# Editing a nanobody against a WYL domain-containing protein

An asparagine stands out among the largely hydrophobic strand residues of this binding site, its polar amide offering both a hydrogen-bond donor and an acceptor. Those strands and a helix near the N-terminus form the surface that a nanobody was modelled against. The target is a WYL domain-containing protein from Eubacteriales.

Target sequence: MISSEIIKVLSDAIKLRKSVVLKYDRPGDNAKGERIGYPHALYVHTSTNNILFDLFQIQGDSSKPLVAGGDWRQFDVKYVTSIWIKGDIFNVQNGYN

Starting nanobody: QVQLVESGGGLVQAGGSLRLSCGASGTINSSYLVGWYRQASGKQRELVASIVLGWLEFYADSVKGRFTISRDNAKNTVYLQMNSLKPEDTAVYYCKAGNVNVKDAEDYWGQGTQVTVSS

Predicted structure:
Amino acid sequence: MISSEIIKVLSDAIKLRKSVVLKYDRPGDNAKGERIGYPHALYVHTSTNNILFDLFQIQGDSSKPLVAGGDWRQFDVKYVTSIWIKGDIFNVQNGYN
Amino acid sequence: QVQLVESGGGLVQAGGSLRLSCGASGTINSSYLVGWYRQASGKQRELVASIVLGWLEFYADSVKGRFTISRDNAKNTVYLQMNSLKPEDTAVYYCKAGNVNVKDAEDYWGQGTQVTVSS
Repeated sequence: MISSEIIKVLSDAIKLRKSVVLKYDRPGDNAKGERIGYPHALYVHTSTNNILFDLFQIQGDSSKPLVAGGDWRQFDVKYVTSIWIKGDIFNVQNGYN
Repeated sequence: QVQLVESGGGLVQAGGSLRLSCGASGTINSSYLVGWYRQASGKQRELVASIVLGWLEFYADSVKGRFTISRDNAKNTVYLQMNSLKPEDTAVYYCKAGNVNVKDAEDYWGQGTQVTVSS
């Protein structure tokens, strides 16, 4: 996925209060599996063009073990390789096969 | 190869309004993150507002509710509407653009426009 698509999914998930499933591939990070959580904020880093988001991660891969019930994680959109809304409501709206 | 030119700066009294424009010589599509930054004398440059996808807006806490960023695709121009201006808004305002879909994309900067808010 390209970053503009990822930003749109994040924006929709925050607005709709939906969880997401994402993969994150930052150089030097070994936790490349799926992560599940609720995105809460999307913002621009004050000194760069990096677009960051805050996820309350409840399940999935993590470089540090998650605490029971979940943990806050910050991600840089440019290292997200895939993201989709759990429960895929835009496919229901498109309604046909 | 995008060149950015800011305009609309000037001297204004506190409580007044200005509208800054950032015109682009090359095509800036919705995948460009376009931001307004400001640098007051003796301070570091800080992000004021950004727009991406043509509608997704970000604001510094210090300007929320007073400043509005917008984009006119037909004019290839990004605007910063600044209302309820305060002396602490005095700075050189810069426009910056970068393509979010290009890894390590080159950032383009304008030369800046001075905004001075008198009390």

Every structure and binding outcome here was computed, and none was measured experimentally. Residues are numbered sequentially along each chain, without an antibody numbering scheme. Each variant was built on and compared with the parent sequence, meaning the best design up to that point. All edits were in the nanobody.

## 1. L33Q and F58A

In CDR1, L33 packed against the target's V44, N49 and I51. In CDR2, F58 lay across the target's L42, Y43 and V44.

The variant ranked far better and became the parent sequence. Q33 hydrogen-bonded to the backbone and side chain of target N49 and still touched I51, while A58 touched only V44. The pose shifted: the nanobody's L47 and S50 reached N49, and its V52 reached I51, although some contacts were lost, including that of nanobody K96 with N49. A polar partner for the asparagine and less bulk at 58 may have allowed a better fit, but neither edit was tested alone.

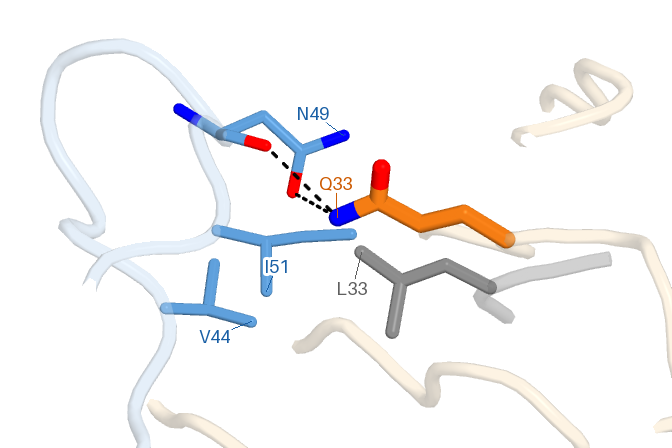
L33Q with target V44, N49 and I51; in the close-ups, the old side chain is gray, the new one orange and target residues blue. The close-ups each come from a single predicted structure, whose polar contacts are dashed; the text follows the consensus of the predictions, so the two can differ.

## 2. S50Y and L53G

Both positions lie in CDR2. S50 hydrogen-bonded to target N49, and L53 rested on S4 and I7 of the target helix.

The pair was far inferior by the score, and no reliable pose emerged. Tyrosine may have crowded the serine's space, while glycine left no side chain to cover the helix. Either could have been responsible.

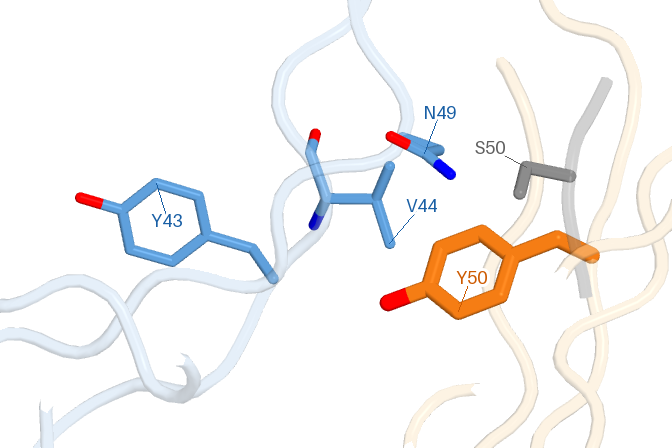
S50Y with target Y43, V44 and N49.

## 3. L53I and L56V

L53 met the target helix at S4 and I7, while L56, also in CDR2, covered target L42, Y43 and V44.

Predicted affinity decreased sharply, and the complex could not be modelled with confidence. Both replacements are hydrophobic, but they branch closer to the backbone than leucine does, so shape may have mattered more than chemical class.

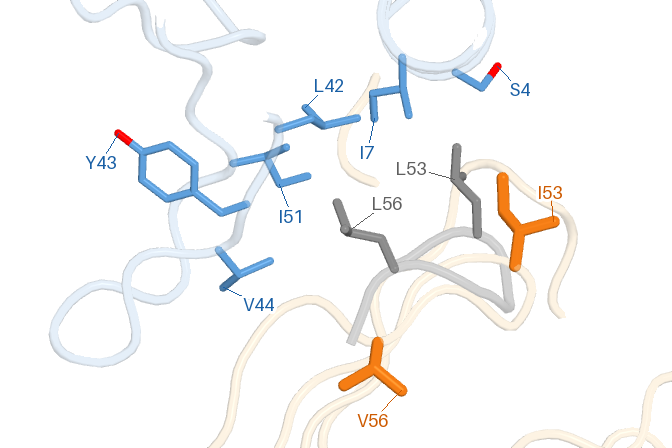
L56V and L53I, overlaid on the parent's pose, with target S4, I7, L42, Y43, V44 and I51.

## 4. S50I, A58M and Y59L

S50 bonded to target N49 and A58 touched V44. Y59, in CDR2, only grazed target T46.

This variant ranked far worse. I50 packed on target V44, M58 reached Y43 and V44, and L59 made no stable contact. Nanobody V100 gained target I51, but Q33 lost a hydrogen bond to N49, and L47 and V52 lost their contacts with N49 and I51 respectively. The added hydrophobic packing apparently did not make up for the disruption around the asparagine.

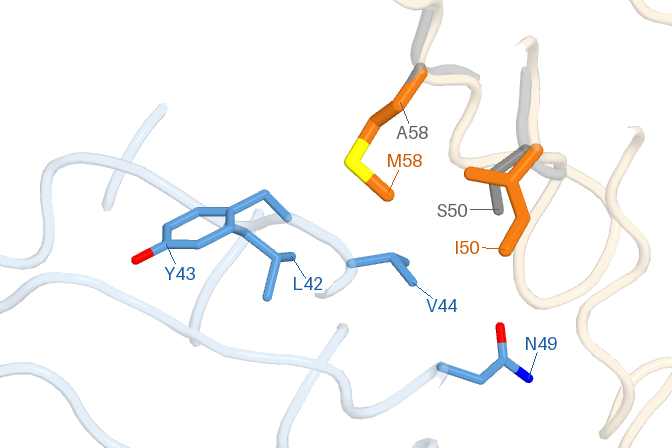
A58M and S50I, with the parent overlaid on the new pose, beside target L42, Y43, V44 and N49.

## 5. L56V, A58L and Y59S

L56 and A58 shared target V44, with L56 also covering L42 and Y43. Y59 brushed T46.

The variant was predicted to bind far more weakly and had no dependable pose. Shortening one side chain while enlarging its neighbour may have spoiled the fit against the strand, though the three effects could not be separated.

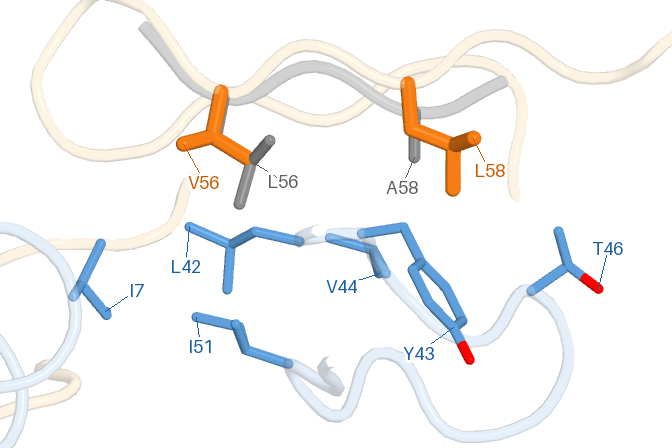
L56V and A58L with target I7, L42, Y43, V44, T46 and I51.

## 6. L53V and D104W

L53 lay against target S4 and I7. In CDR3, D104 formed a salt bridge with target K78.

The result was far inferior by the score. V53 still touched the same helix residues, W104 packed on K78, and nanobody L56 lost target Y43. Looser packing by the shorter valine and loss of the charge pair were both possible causes.

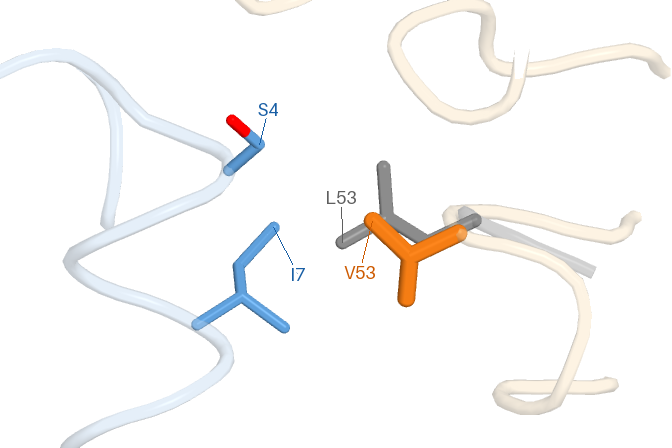
L53V with target S4 and I7.

## 7. N101S

N101, in CDR3, touched target I2 and hydrogen-bonded to the backbone of S3 and S4 and to the S4 side chain.

Predicted affinity decreased. S101 kept only the bond to the S4 side chain. Neighbouring V100 gained a backbone-to-backbone bond with target S3 but stopped packing on it. Serine was probably too short to reproduce asparagine's hold on the start of the helix.

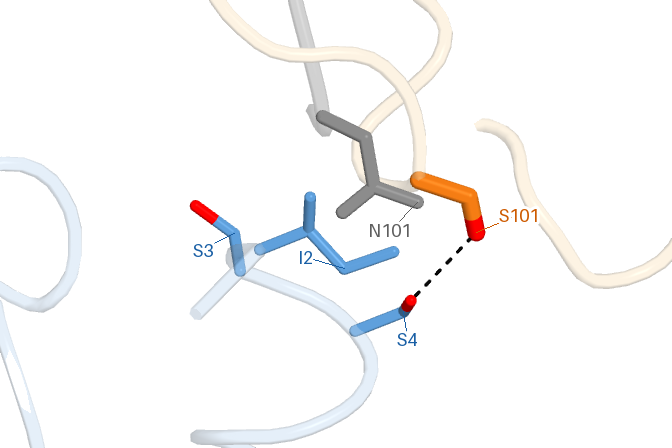
N101S with target I2, S3 and S4.

## 8. V52D and Y59F

V52, in CDR2, packed on target I51, and Y59 made marginal contact with T46.

The variant ranked far worse, with no trustworthy pose. Placing a charge against isoleucine was the likelier problem, since aspartate would give up water without gaining a polar partner there. An effect of removing the tyrosine hydroxyl could not be excluded.

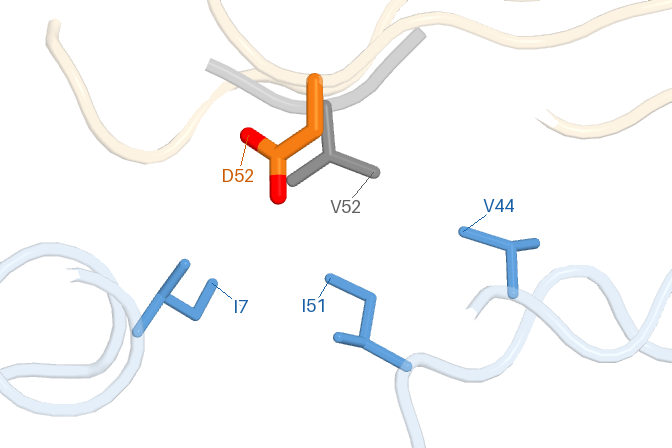
V52D, overlaid on the parent's pose, with target I7, V44 and I51.

## 9. S50G

This edit removed the serine side chain that hydrogen-bonded to target N49.

On its own, it led to far weaker predicted binding and an uncertain pose. The hydroxyl's bond was probably important, although glycine may also have loosened the backbone. This made position 50 a plausible contributor to the results of variants 2 and 4.

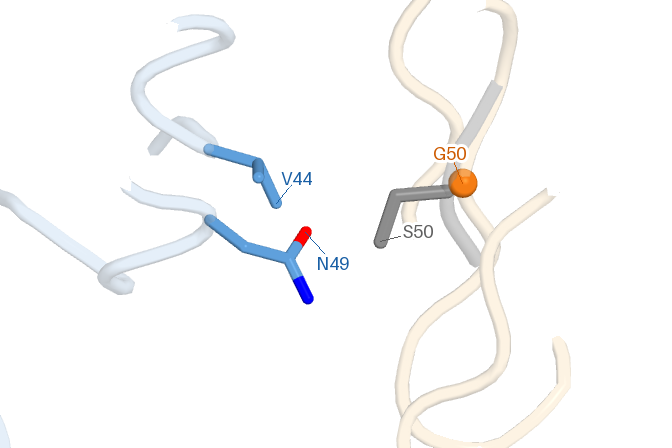
S50G with target V44 and N49.

## 10. L53N

The leucine resting on target S4 and I7 was exchanged for a polar residue of similar size.

Predicted affinity decreased steeply. N53 no longer packed on S4 and only skimmed I7, suggesting that this part of the helix needed a nonpolar partner.

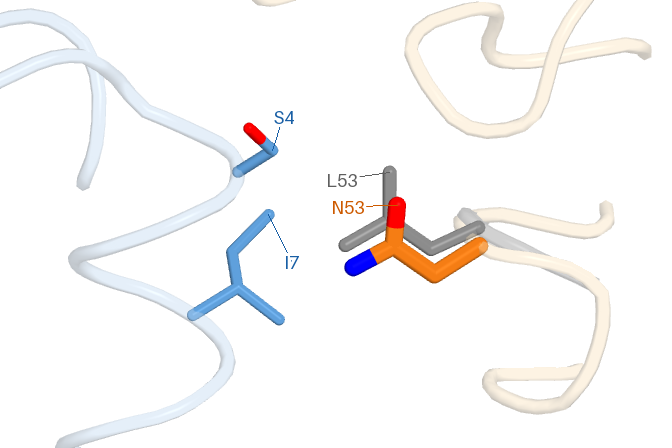
L53N with target S4 and I7.

## 11. D104W

Here the aspartate paired with target K78 was replaced by itself, with L53 left in place.

The variant ranked about the same, so the parent sequence was retained. W104 had no persistent target contact, implying that the salt bridge contributed little. That pointed to L53V as the likely main cause of the drop in variant 6.

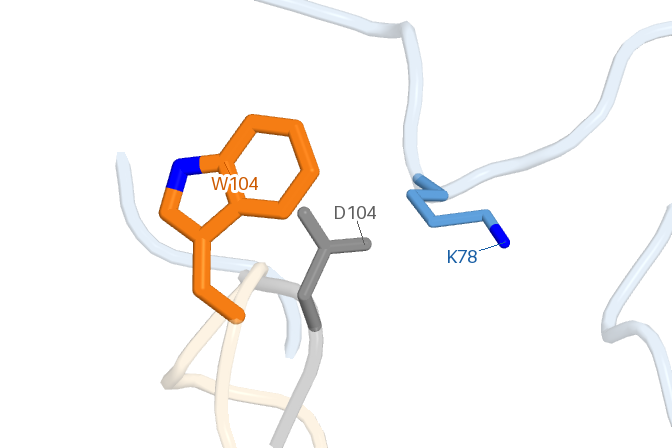
D104W with target K78.

## 12. Q33I and V52F

Q33 hydrogen-bonded to target N49, and both Q33 and V52 packed on target I51.

The pair was far inferior by the score and yielded no convincing pose. An isoleucine side chain cannot make glutamine's hydrogen bonds, and phenylalanine may have been too large beside I51.

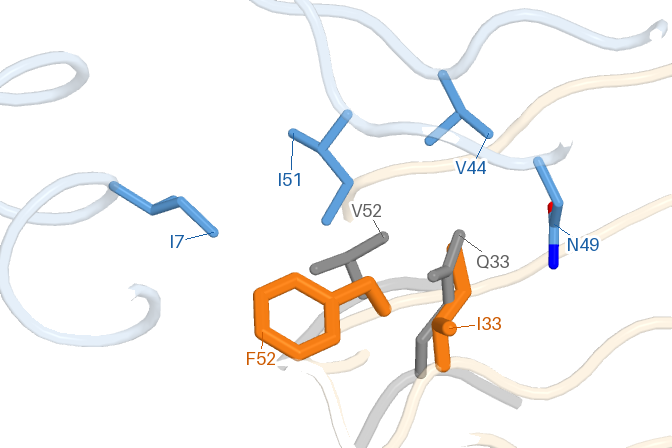
Q33I and V52F with target I7, V44, N49 and I51.

## 13. Q33H and L56E

Q33 engaged target N49 and I51, while L56 covered L42, Y43 and V44.

The variant was predicted to bind much more weakly, and its placement was unresolved. Histidine can hydrogen-bond, but its ring may not have matched glutamine's geometry. Glutamate also brought a charge to a hydrophobic patch, so histidine could not be judged separately.

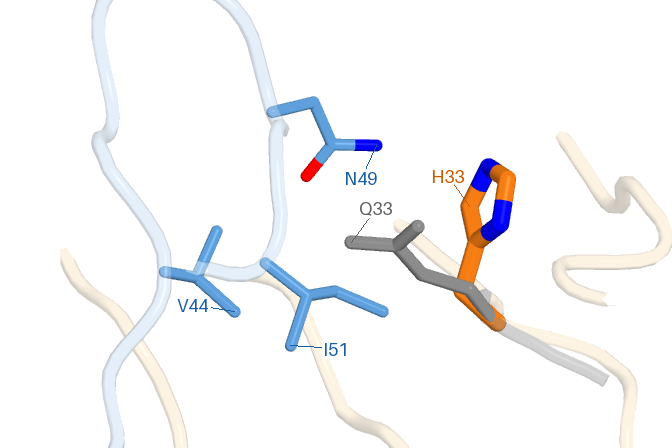
Q33H, overlaid on the parent's pose, with target V44, N49 and I51.

## 14. L53M

The leucine against target S4 and I7 became methionine, which is longer and unbranched.

This variant ranked better and became the parent sequence. M53 packed on the same helix residues, while nanobody L56 lost target Y43, so the contacts alone did not explain the gain. A flexible, nonpolar chain may have fitted the helix more closely. That would be consistent with the poorer ranks of variants carrying glycine, polar asparagine, or β-branched valine or isoleucine here.

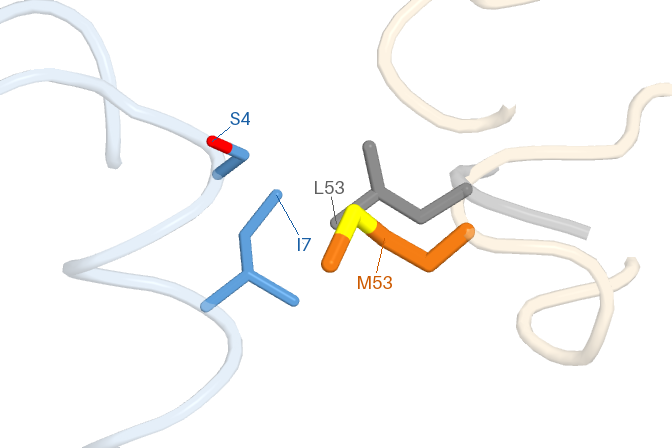
L53M with target S4 and I7.

## 15. E57T, N101D and E106P

Neither E57 in CDR2 nor E106 in CDR3 touched the target consistently. N101 touched target I2 and hydrogen-bonded to S3 and S4.

Predicted affinity increased, and all three edits were carried into the parent sequence. D101 preserved the hydrogen bonds and the I2 contact and added packing on S4. T57 and P106 made no lasting target contact. Aspartate often suits the start of a helix, where backbone NH groups are exposed, and proline may have stiffened CDR3. No single edit could be credited.

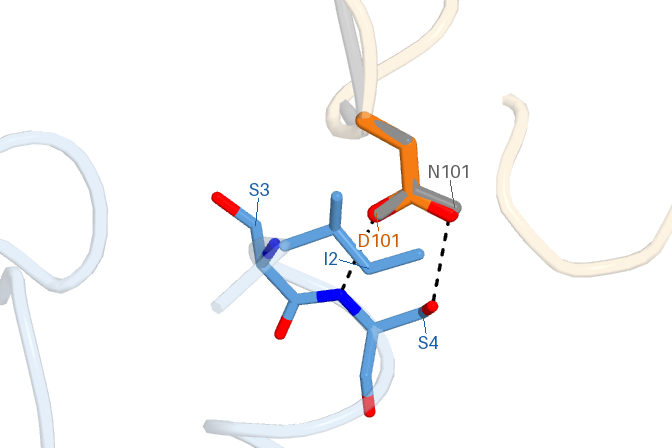
N101D with target I2, S3 and S4.

## 16. S50G, L56Y and D101S

S50 bonded to target N49, L56 packed on L42 and V44, and D101 engaged I2, S3 and S4.

The variant ranked far worse and lacked a credible pose. Glycine at 50 and serine at 101 had each lowered the rank of an earlier parent, so this result said little about tyrosine at 56.

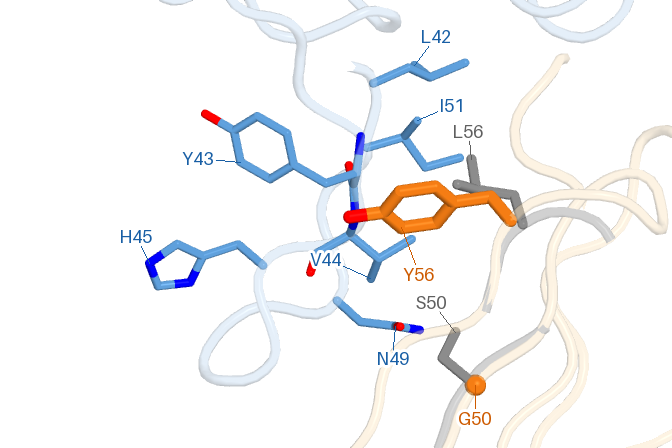
L56Y and S50G, overlaid on the parent's pose, with target L42, Y43, V44, H45, N49 and I51.

## 17. S50T and D101L

Both old residues made hydrogen bonds, S50 to target N49 and D101 to target S3 and S4.

Far weaker binding was predicted, without a well-defined pose. Leucine's side chain cannot accept bonds from the helix backbone. Threonine kept a hydroxyl, but its extra methyl may have been hard to accommodate. Their separate effects remained unknown.

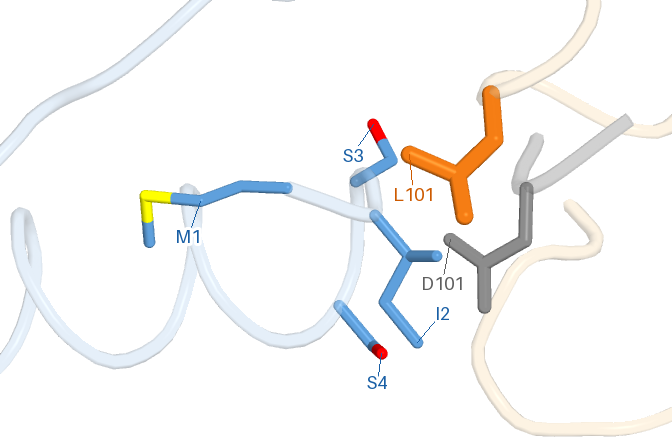
D101L with target M1, I2, S3 and S4.

## 18. W55I

W55, in CDR2, spanned I7 and S11 on the target helix and L42 on the strand.

The edit was far inferior by the score. I55 made only glancing contact with I7 and S11 and lost L42. Isoleucine probably lacked the broad surface needed to bridge helix and strand.

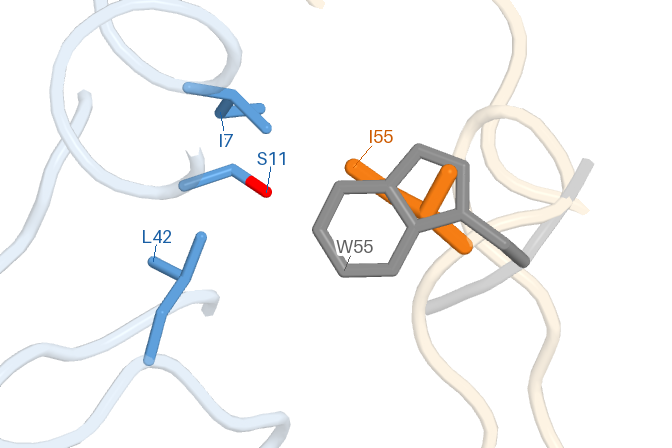
W55I with target I7, S11 and L42.

## 19. V100N

V100, in CDR3, packed on target S3 and hydrogen-bonded to it through the nanobody backbone.

The variant ranked worse. N100 kept the backbone bond but lost the packing, suggesting that valine's small nonpolar side chain made a contribution of its own.

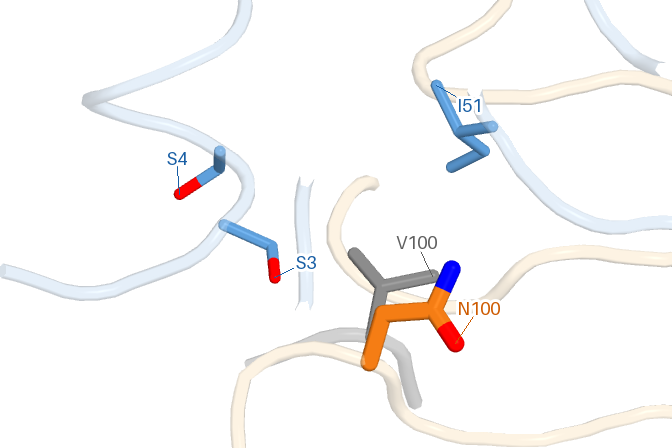
V100N with target S3, S4 and I51.

## What the predictions favor for this target

The best design overall was variant 15, carrying L33Q, L53M, E57T, F58A, N101D and E106P. It ranked far better than the starting nanobody, and its interface was modelled with confidence.

Final sequence: QVQLVESGGGLVQAGGSLRLSCGASGTINSSYQVGWYRQASGKQRELVASIVMGWLTAYADSVKGRFTISRDNAKNTVYLQMNSLKPEDTAVYYCKAGNVDVKDAPDYWGQGTQVTVSS

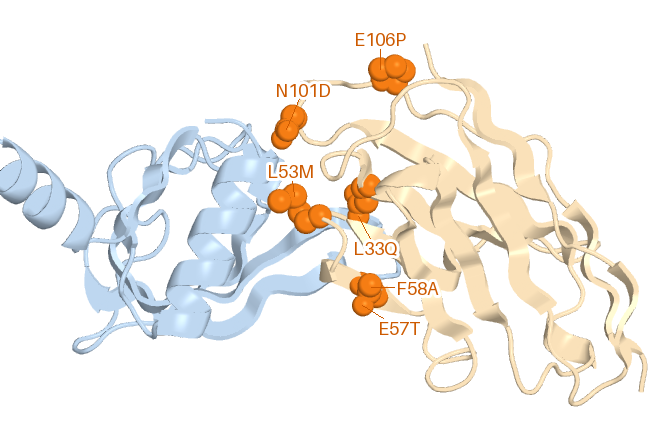
The final complex, with the target pale blue, the nanobody pale orange and side chains that differ from the start shown as orange spheres.

The predictions favor polar partners at two places on the target. Its N49 was served by nanobody Q33 and S50, with framework L47 packing alongside. At the start of the helix, target S3 and S4 suited aspartate or asparagine at nanobody position 101, next to a nonpolar V100.

Between these places, the predictions favor closely fitted hydrophobic side chains: M53 on target S4 and I7, the large W55 across I7, S11 and L42, L56 on L42 and V44, and V52 on I51. A small A58 beside target V44 was also part of the best design, though it was never tested alone. The salt bridge from nanobody D104 appeared dispensable.

The clearest things to avoid, based on single edits, were removing the side chain at 50, putting asparagine at 53 or 100, shrinking W55 and shortening residue 101 to serine. Combined edits also cautioned, less directly, against β-branching at 53 or 56, charges at 52 or 56, and added bulk at 50 or 58.